A protein surface that mixes aromatic rings with long, charged side chains poses a double problem: a binder must cover the greasy parts without stranding polar groups away from water. The target here, a DUF3303 domain-containing protein from Burkholderiaceae, presented such a surface, mostly on helices, to an antibody Fv. All structures and outcomes below were computed by a predictive model, and real binding may differ.

Target sequence: MTKLWMLNIQGPDDVVAAPSKEDADKVASAFNAYWSAYLAKQRAQSVADGRNPDHWPTVTAVVIEWDGSASEHAESVAKYWPEYAEYLKFDAARTGASS

Starting design: VH: EVQLVESGGGLVQPGGSLRLSCAASGFSLTISLMNWVRQAPGKGLEWVGEIFFFVKWTTTHYAESVKGRFTISRDDSKNSLYLQMNSLKTEDTAVYYCARIDPFASFETEDDEDSDPWGQGTTVTVSS VL: DIVMTQTPLSLSVTPGQPASISCKSSQSVVDDFGITLLNWVLQKPGQSPQRLIYEVSNRASGVPDRFSGSGSGTDFTLKISRVEAEDVGVYYCMQNYLKPTFGQGTKLEIK

In silico complex, binder last:
Amino acid sequence: MTKLWMLNIQGPDDVVAAPSKEDADKVASAFNAYWSAYLAKQRAQSVADGRNPDHWPTVTAVVIEWDGSASEHAESVAKYWPEYAEYLKFDAARTGASS
Amino acid sequence: EVQLVESGGGLVQPGGSLRLSCAASGFSLTISLMNWVRQAPGKGLEWVGEIFFFVKWTTTHYAESVKGRFTISRDDSKNSLYLQMNSLKTEDTAVYYCARIDPFASFETEDDEDSDPWGQGTTVTVSS
Amino acid sequence: DIVMTQTPLSLSVTPGQPASISCKSSQSVVDDFGITLLNWVLQKPGQSPQRLIYEVSNRASGVPDRFSGSGSGTDFTLKISRVEAEDVGVYYCMQNYLKPTFGQGTKLEIK
Repeated sequence: MTKLWMLNIQGPDDVVAAPSKEDADKVASAFNAYWSAYLAKQRAQSVADGRNPDHWPTVTAVVIEWDGSASEHAESVAKYWPEYAEYLKFDAARTGASS
Repeated sequence: EVQLVESGGGLVQPGGSLRLSCAASGFSLTISLMNWVRQAPGKGLEWVGEIFFFVKWTTTHYAESVKGRFTISRDDSKNSLYLQMNSLKTEDTAVYYCARIDPFASFETEDDEDSDPWGQGTTVTVSS
Repeated sequence: DIVMTQTPLSLSVTPGQPASISCKSSQSVVDDFGITLLNWVLQKPGQSPQRLIYEVSNRASGVPDRFSGSGSGTDFTLKISRVEAEDVGVYYCMQNYLKPTFGQGTKLEIK
């Protein structure tokens, strides 16, 4: 049986079904790079403002196997995946360019 | 095509209120770091504030000159953001731009679109 | 807030001659990934601002190669190798490492 996959978004505790494991891995990497950079910026701004930087949350996408029905998976992919796939636009210059 | 269109500018008396709108097309606001920037007549660019929105989390920051008077918000169903301006002063007279100024998406794409577009601006005049 | 200081505030240039604009930030604008978040924005007469240079030296789409950016630390430079009539406008340096802030602008005019 073909395994089905999803992103588990730790922090807000959201889930989103992924079209494939490969897509899930790529988007999770991009999502994590984006949120790491965003939260680092927010922590730096907090320091600049004289505020405690450690109050900013952690947000992490983890790829795990889908444990629901195939029809629920397909519905989640159609509804939510396009938004998460947008993270691929942001990744190349920040993470993939290191030599 | 990525596009930002501001609207809602006009003439208002000191102490009044006005709400500006910015409609985005060609990209989703849900993961974008969006900004309002203004330009007083004959003056340079001044950052007003920013909004970042992800699912249930919203973060806003404002310039000191507008903090407590201006509020940035979003309506994801209309792919739009707003600038609510209260207790307006004559020094708030400016052209107001919305812009994506996102350090994480500042690079150009191969489709010849600017990843950091600016709108055309909307004029706010605060005068007696 | 990070203060961006431009010099000069006004340039008058003969067509075909080079121009150079300096920008100094009051503190580092380098993020945790080593990216220097220093940009140049051009506002041509009667137009909205448009991005010219991002990450110090990368030209935005459609920007001619006569524009170049350089710099490191807190000192940055925009150069135009041969100024043309279409280059008139106001040039702003801007950082987006923290809350975005702009220099005062440099007005470029044709002599």

Numbering runs sequentially along each chain and follows no antibody scheme.

The first candidate combined heavy-chain p.Thr30Lys, p.Glu50Phe and p.Phe104Glu. Thr30 had rested on target Glu83, Glu50 had grazed target Lys41 and Gln42, and Phe104 had lain against target Tyr34, Ala37, Tyr38 and Lys41. Predicted affinity stood below that of the starting design. No reliable pose emerged, but putting a carboxylate against a largely nonpolar patch was one plausible cost.

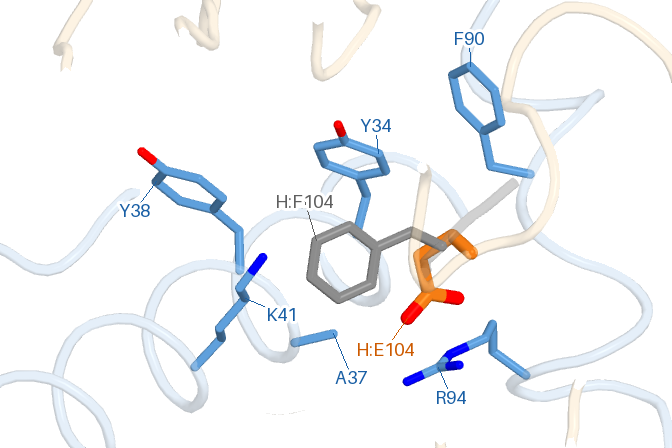
Heavy-chain p.Phe104Glu is overlaid on the earlier pose near target Tyr34, Ala37, Tyr38 and Lys41, with the old side chain gray, the new one orange and target residues blue. Each close-up shows one of several predicted models, with close polar atoms joined by dashes; the text counts only contacts that most of the models share.

Heavy-chain p.Asp102Val changed a CDR-H3 residue that had only brushed target Tyr34. Expected affinity was reduced. The variant could not be placed with confidence, and so slight a contact did not explain the loss.

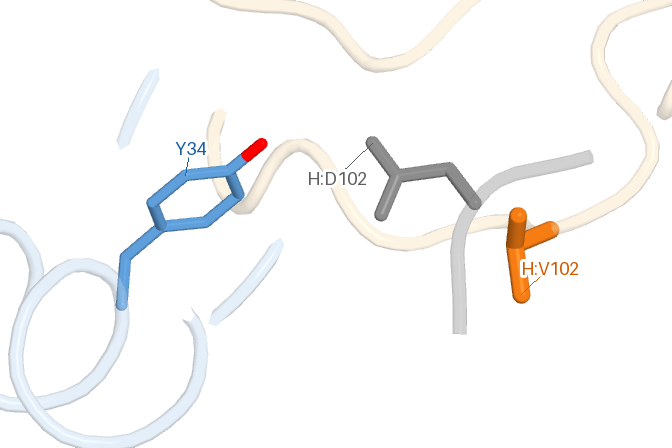
Heavy-chain p.Asp102Val is overlaid on the earlier pose beside target Tyr34.

Next came heavy-chain p.Lys56Val with light-chain p.Leu98Gln and p.Lys99His. Lys56 had skimmed target Pro12, Leu98 had covered target Ala44 and Gln45, and Lys99 had met that glutamine through packing and a backbone hydrogen bond. With these replacements, the Fv became a weaker binder in the prediction. Its pose was uncertain, though disturbing two adjacent CDR-L3 contacts may have contributed.

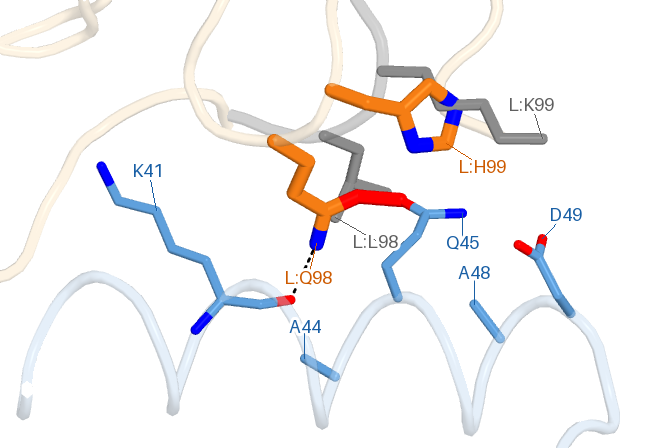
Light-chain p.Leu98Gln and p.Lys99His appear with target Ala44, Gln45 and Asp49.

Heavy-chain p.Thr30Lys was then paired with light-chain p.Leu98Trp, altering the threonine on target Glu83 and the leucine on target Ala44 and Gln45. The pair was predicted to be unfavorable for binding. No dependable pose resulted. Tryptophan may have been too bulky against the helix, but its effect could not be separated from the lysine's.

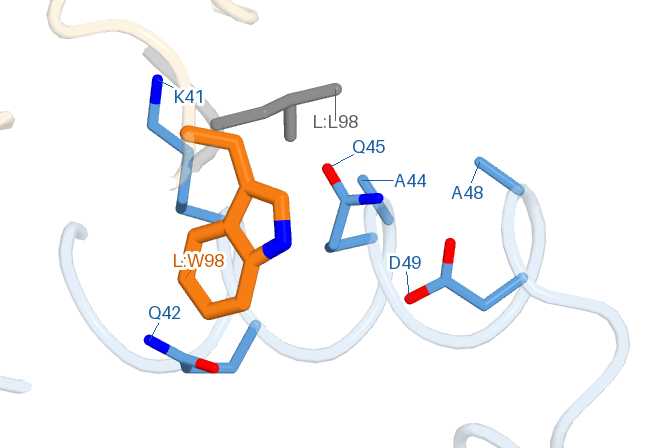
Light-chain p.Leu98Trp is shown near target Lys41, Ala44, Gln45 and Ala48.

Still working from the starting design, another candidate carried heavy-chain p.Phe52Gln and p.Ser115Leu. Phe52, in CDR-H2, had sat against target Tyr34, Trp35 and Tyr38, while Ser115 had no lasting contact. The modelled interaction benefited, and this became the best design so far. Gln52 stayed against Trp35 and Tyr38 and hydrogen-bonded to Tyr34, although heavy-chain Phe54 lost touch with target Phe31. Leu115 found no steady partner. An amide that satisfied a tyrosine while still lying against neighboring rings was the likelier contributor, but neither replacement was tested alone.

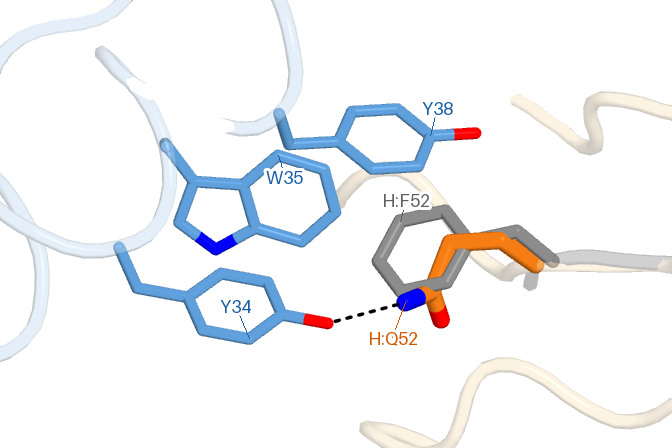
Heavy-chain p.Phe52Gln is shown among target Tyr34, Trp35 and Tyr38.

On that background came heavy-chain p.Leu33Arg and light-chain p.Lys99Arg. Leu33 had lightly touched target Tyr34 and Lys41, and Lys99 had held target Gln45 while forming a salt bridge to target Asp49. Computed affinity fell far below that of the best design so far. Without a trustworthy pose the cause stayed open, though Arg33 might have brought positive charge too near target Lys41.

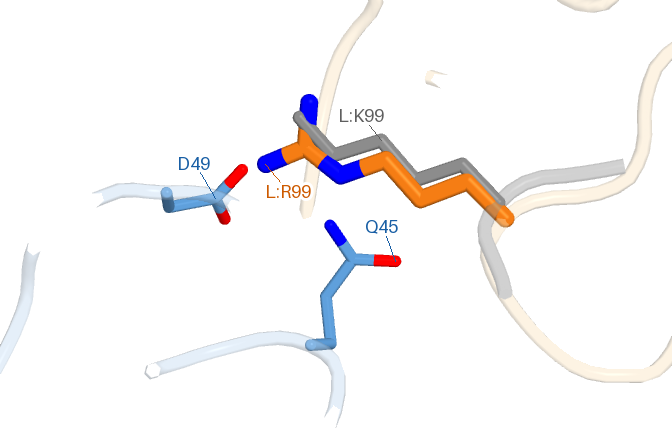
Light-chain p.Lys99Arg is overlaid on the earlier pose beside target Gln45 and Asp49.

The following candidate joined heavy-chain p.Phe107Asp to light-chain p.Ile35Gln and p.Leu37Tyr. Phe107 had leaned on target Lys89 and Phe90, and Ile35 on target Arg94, which Leu37 scarcely reached. Predicted affinity was essentially unchanged, and the replacements were not kept. Asp107 had no steady contact, Gln35 met target Arg94 and Thr95 and hydrogen-bonded to the latter's backbone, and Tyr37 reached target Lys41. Gains and losses may have cancelled.

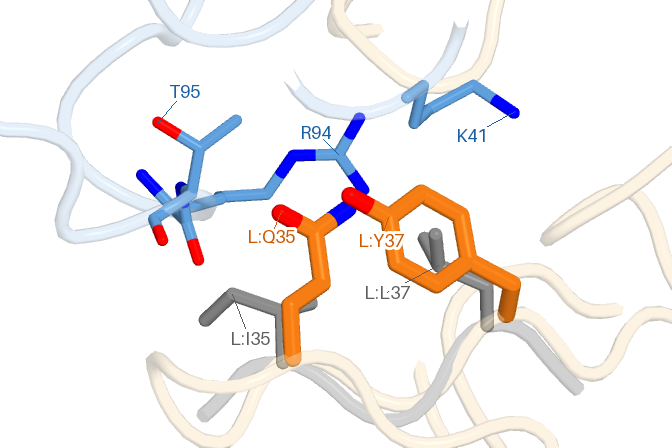
Light-chain p.Ile35Gln and p.Leu37Tyr appear with target Lys41, Arg94 and Thr95.

Heavy-chain p.Ser28Asn and p.Pro103Leu arrived with light-chain p.Lys99Tyr. Ser28 had grazed target Glu83, Pro103 had made a backbone hydrogen bond to target Arg94, and Lys99 had engaged target Gln45 and Asp49. The Fv became a tighter predicted binder, and all three were carried forward. Leu103 kept the backbone bond and added packing against target Ala37, Tyr38 and Lys41. Asn28 only brushed target Glu86, while Tyr99 held Gln45 without the salt bridge. Leucine's longer nonpolar reach across the helix offered the simplest explanation, although it was not isolated.

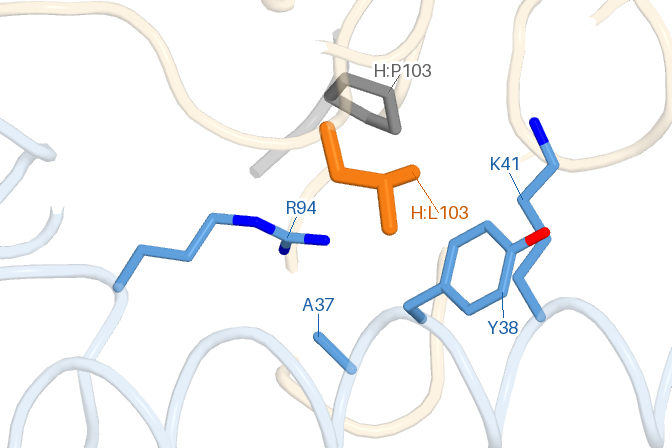
Heavy-chain p.Pro103Leu is shown with target Ala37, Tyr38, Lys41 and Arg94.

Heavy-chain p.Thr30Tyr and p.Ser106Asp replaced a threonine resting on target Glu83 and a serine just reaching target Lys89. Together they were computed to be about neutral for binding and were set aside. Tyr30 kept the same partner. Asp106 formed a salt bridge with Lys89, but heavy-chain Arg100 now lay near that lysine too, so repulsion may have offset the attraction.

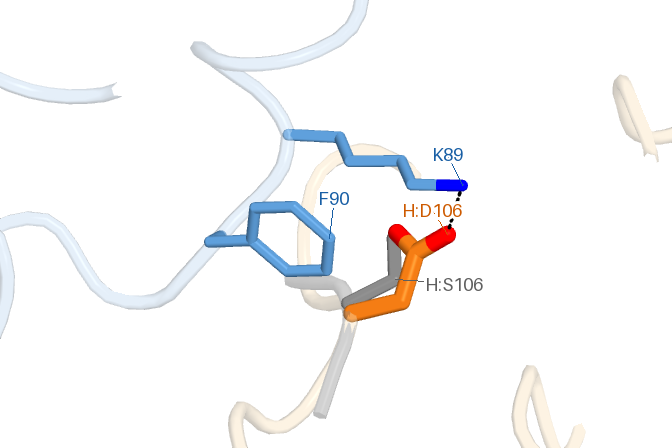
Heavy-chain p.Ser106Asp appears beside target Lys89 and Phe90.

Heavy-chain p.Asp102Ile changed an aspartate that by now both touched and hydrogen-bonded to target Tyr34. The predicted interaction suffered. Ile102 lay against target Phe90 instead, and heavy-chain Leu103 picked up contact with Tyr34. Taken with the earlier valine, this suggested that the position preferred a small polar acceptor to a branched hydrocarbon.

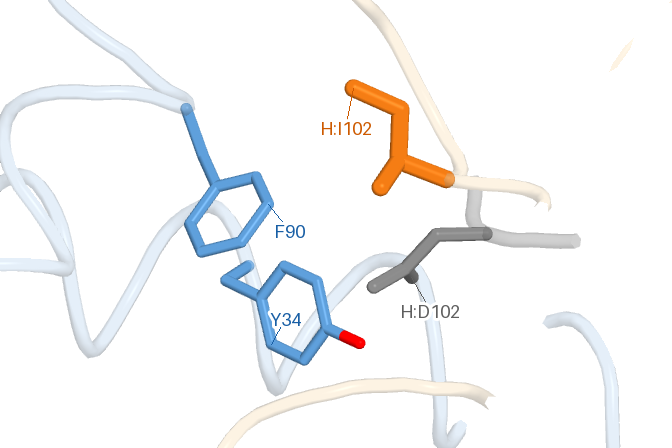
Heavy-chain p.Asp102Ile is shown with target Tyr34 and Phe90.

Light-chain p.Tyr99Lys restored the starting residue where tyrosine had contacted target Gln45 through packing and a backbone hydrogen bond. Modelled affinity stood far above that of the best design so far, and the lysine was retained. It made the same contacts with Gln45. Elsewhere, heavy-chain Leu115 reached target Lys89, and light-chain Asp31 lost its salt bridge to target Arg94. Attraction to target Asp49, seen earlier, may have helped, but these contacts did not account for so large a gain.

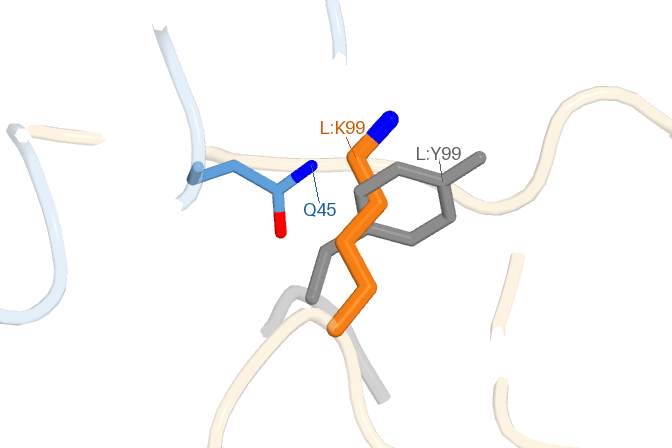
Light-chain p.Tyr99Lys appears next to target Gln45.

Heavy-chain p.Phe107Met was then tried with light-chain p.Lys99Gln. Phe107 had rested on target Asp91 and bonded backbone to backbone with target Lys89, while Lys99 had held target Gln45. Expected affinity dropped. Both new residues preserved those contacts, but heavy-chain Leu115 parted from Lys89. Losing the lysine's charge could have mattered, though the methionine might equally have been responsible.

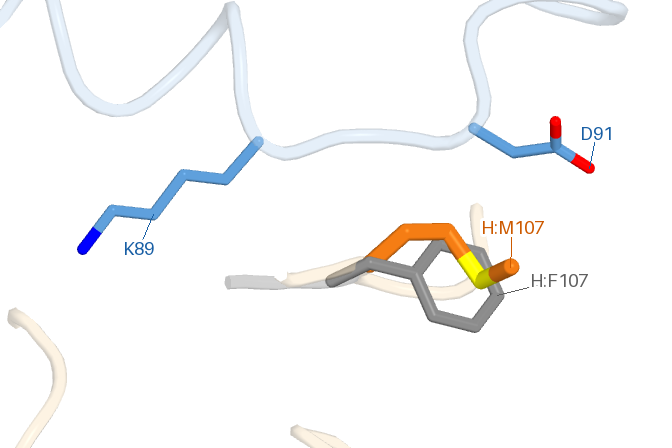
Heavy-chain p.Phe107Met is shown beside target Lys89 and Asp91.

Another candidate combined heavy-chain p.Phe54Met and p.Phe104Glu with light-chain p.Phe33Asn. Phe54 had nestled among target Ile9, Pro12, Phe31, Trp35 and Val59. Phe104 had spanned target Ala33, Tyr34, Ala37, Phe90, Arg94 and Thr95, and Phe33 had covered target Ser36 and Ala37. The Fv became a far weaker binder in the model. Met54 kept all those partners except Ile9, whereas Glu104 and Asn33 hardly reached the target, and heavy-chain Asp102 lost its hold on Tyr34. Exchanging broad rings for short polar groups probably cost the most.

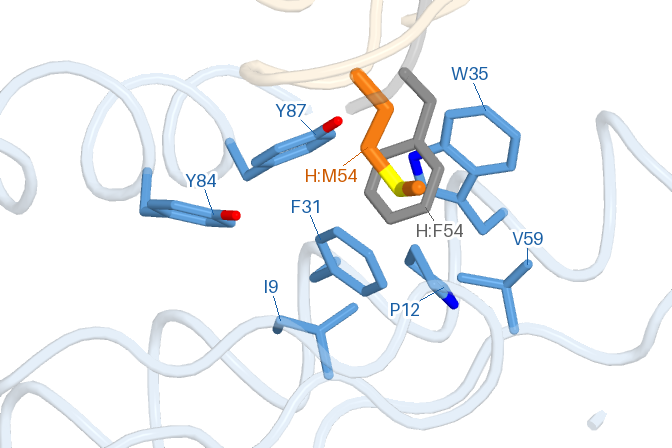
Heavy-chain p.Phe54Met is shown among target Ile9, Pro12, Phe31, Trp35 and Val59.

Heavy-chain p.Ala105Val and p.Ser106Leu altered neighbors in CDR-H3. Ala105 had shared a backbone-to-backbone hydrogen bond with target Asp91, and Ser106 had skimmed target Lys89 and Phe90. The pair was unfavorable for predicted binding. Leu106 settled against Lys89 and Phe90, but Val105 lost the backbone bond and heavy-chain Leu115 left Lys89. The added bulk may have pushed the loop out of alignment.

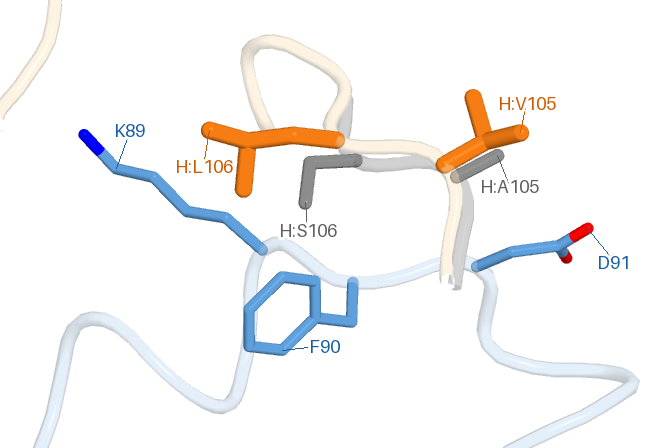
Heavy-chain p.Ala105Val and p.Ser106Leu appear with target Lys89, Phe90 and Asp91.

Heavy-chain p.Leu33Tyr, p.Thr59Phe and p.Thr109Leu were introduced together. Leu33 had touched target Tyr38, Thr59 had lain on target Trp56, and Thr109 had grazed target Leu88 and Lys89. The computed interaction suffered. Yet Tyr33 added a hydrogen bond to target Lys41, Phe59 spread onto target Trp35 and Tyr38, and Leu109 met Leu88 and Lys89 more fully. Light-chain Leu98 lost its backbone bond to Lys41, perhaps through crowding, but the contacts gave no clear explanation.

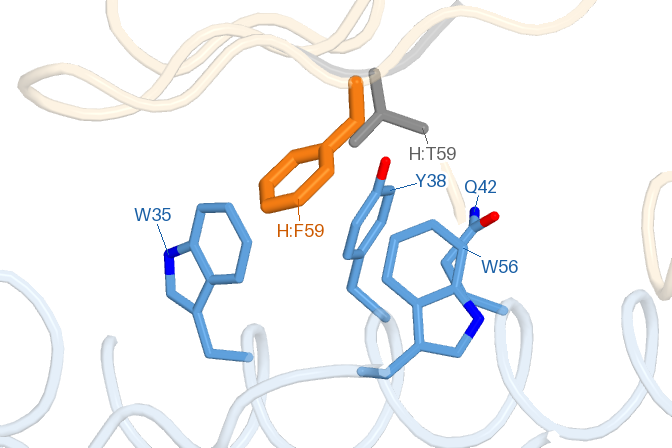
Heavy-chain p.Thr59Phe is shown with target Trp35, Tyr38, Gln42 and Trp56.

The best design overall was the candidate that restored light-chain Lys99. It differed from the start by heavy-chain p.Ser28Asn, p.Phe52Gln, p.Pro103Leu and p.Ser115Leu, and its predicted binding was far stronger.

Final design: VH: EVQLVESGGGLVQPGGSLRLSCAASGFNLTISLMNWVRQAPGKGLEWVGEIQFFVKWTTTHYAESVKGRFTISRDDSKNSLYLQMNSLKTEDTAVYYCARIDLFASFETEDDEDLDPWGQGTTVTVSS VL: DIVMTQTPLSLSVTPGQPASISCKSSQSVVDDFGITLLNWVLQKPGQSPQRLIYEVSNRASGVPDRFSGSGSGTDFTLKISRVEAEDVGVYYCMQNYLKPTFGQGTKLEIK

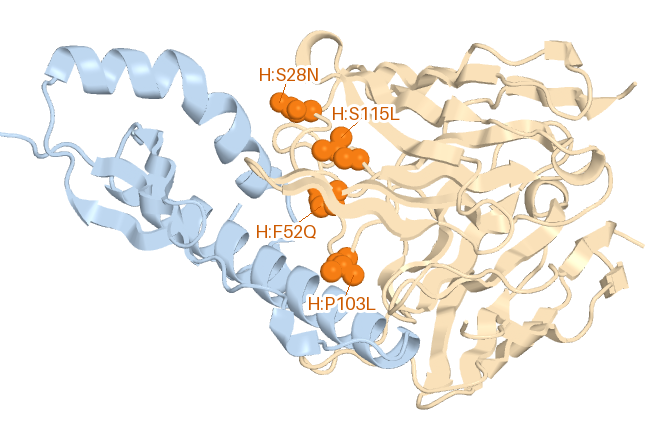
The whole final complex is shown with the target pale blue, the binder pale orange and the side chains that differ from the start as orange spheres.

For this target, the predictions favored nonpolar packing with a few well-placed polar partners. Heavy-chain Phe54 occupied the hydrophobic patch around target Phe31 and Trp35, while heavy-chain Leu103 and Phe104 covered the helix around target Ala37. Beside them, heavy-chain Gln52 and Asp102 hydrogen-bonded to target Tyr34. Backbone bonds secured the flanks, with a small heavy-chain Ala105 and aromatic Phe107 meeting target Asp91 and Lys89, and light-chain Leu98 and Lys99 meeting target Lys41 and Gln45.

The clearest preferences, each tested alone, were for aspartate over valine or isoleucine at heavy-chain 102 and for lysine over tyrosine at light-chain 99. Less directly, the predictions argued against an acid at heavy-chain 104, arginine at heavy-chain 33, and extra bulk at heavy-chain 105 and 106 or light-chain 98. They favored keeping the existing backbone hydrogen bonds over enlarging side chains simply to touch more of the target.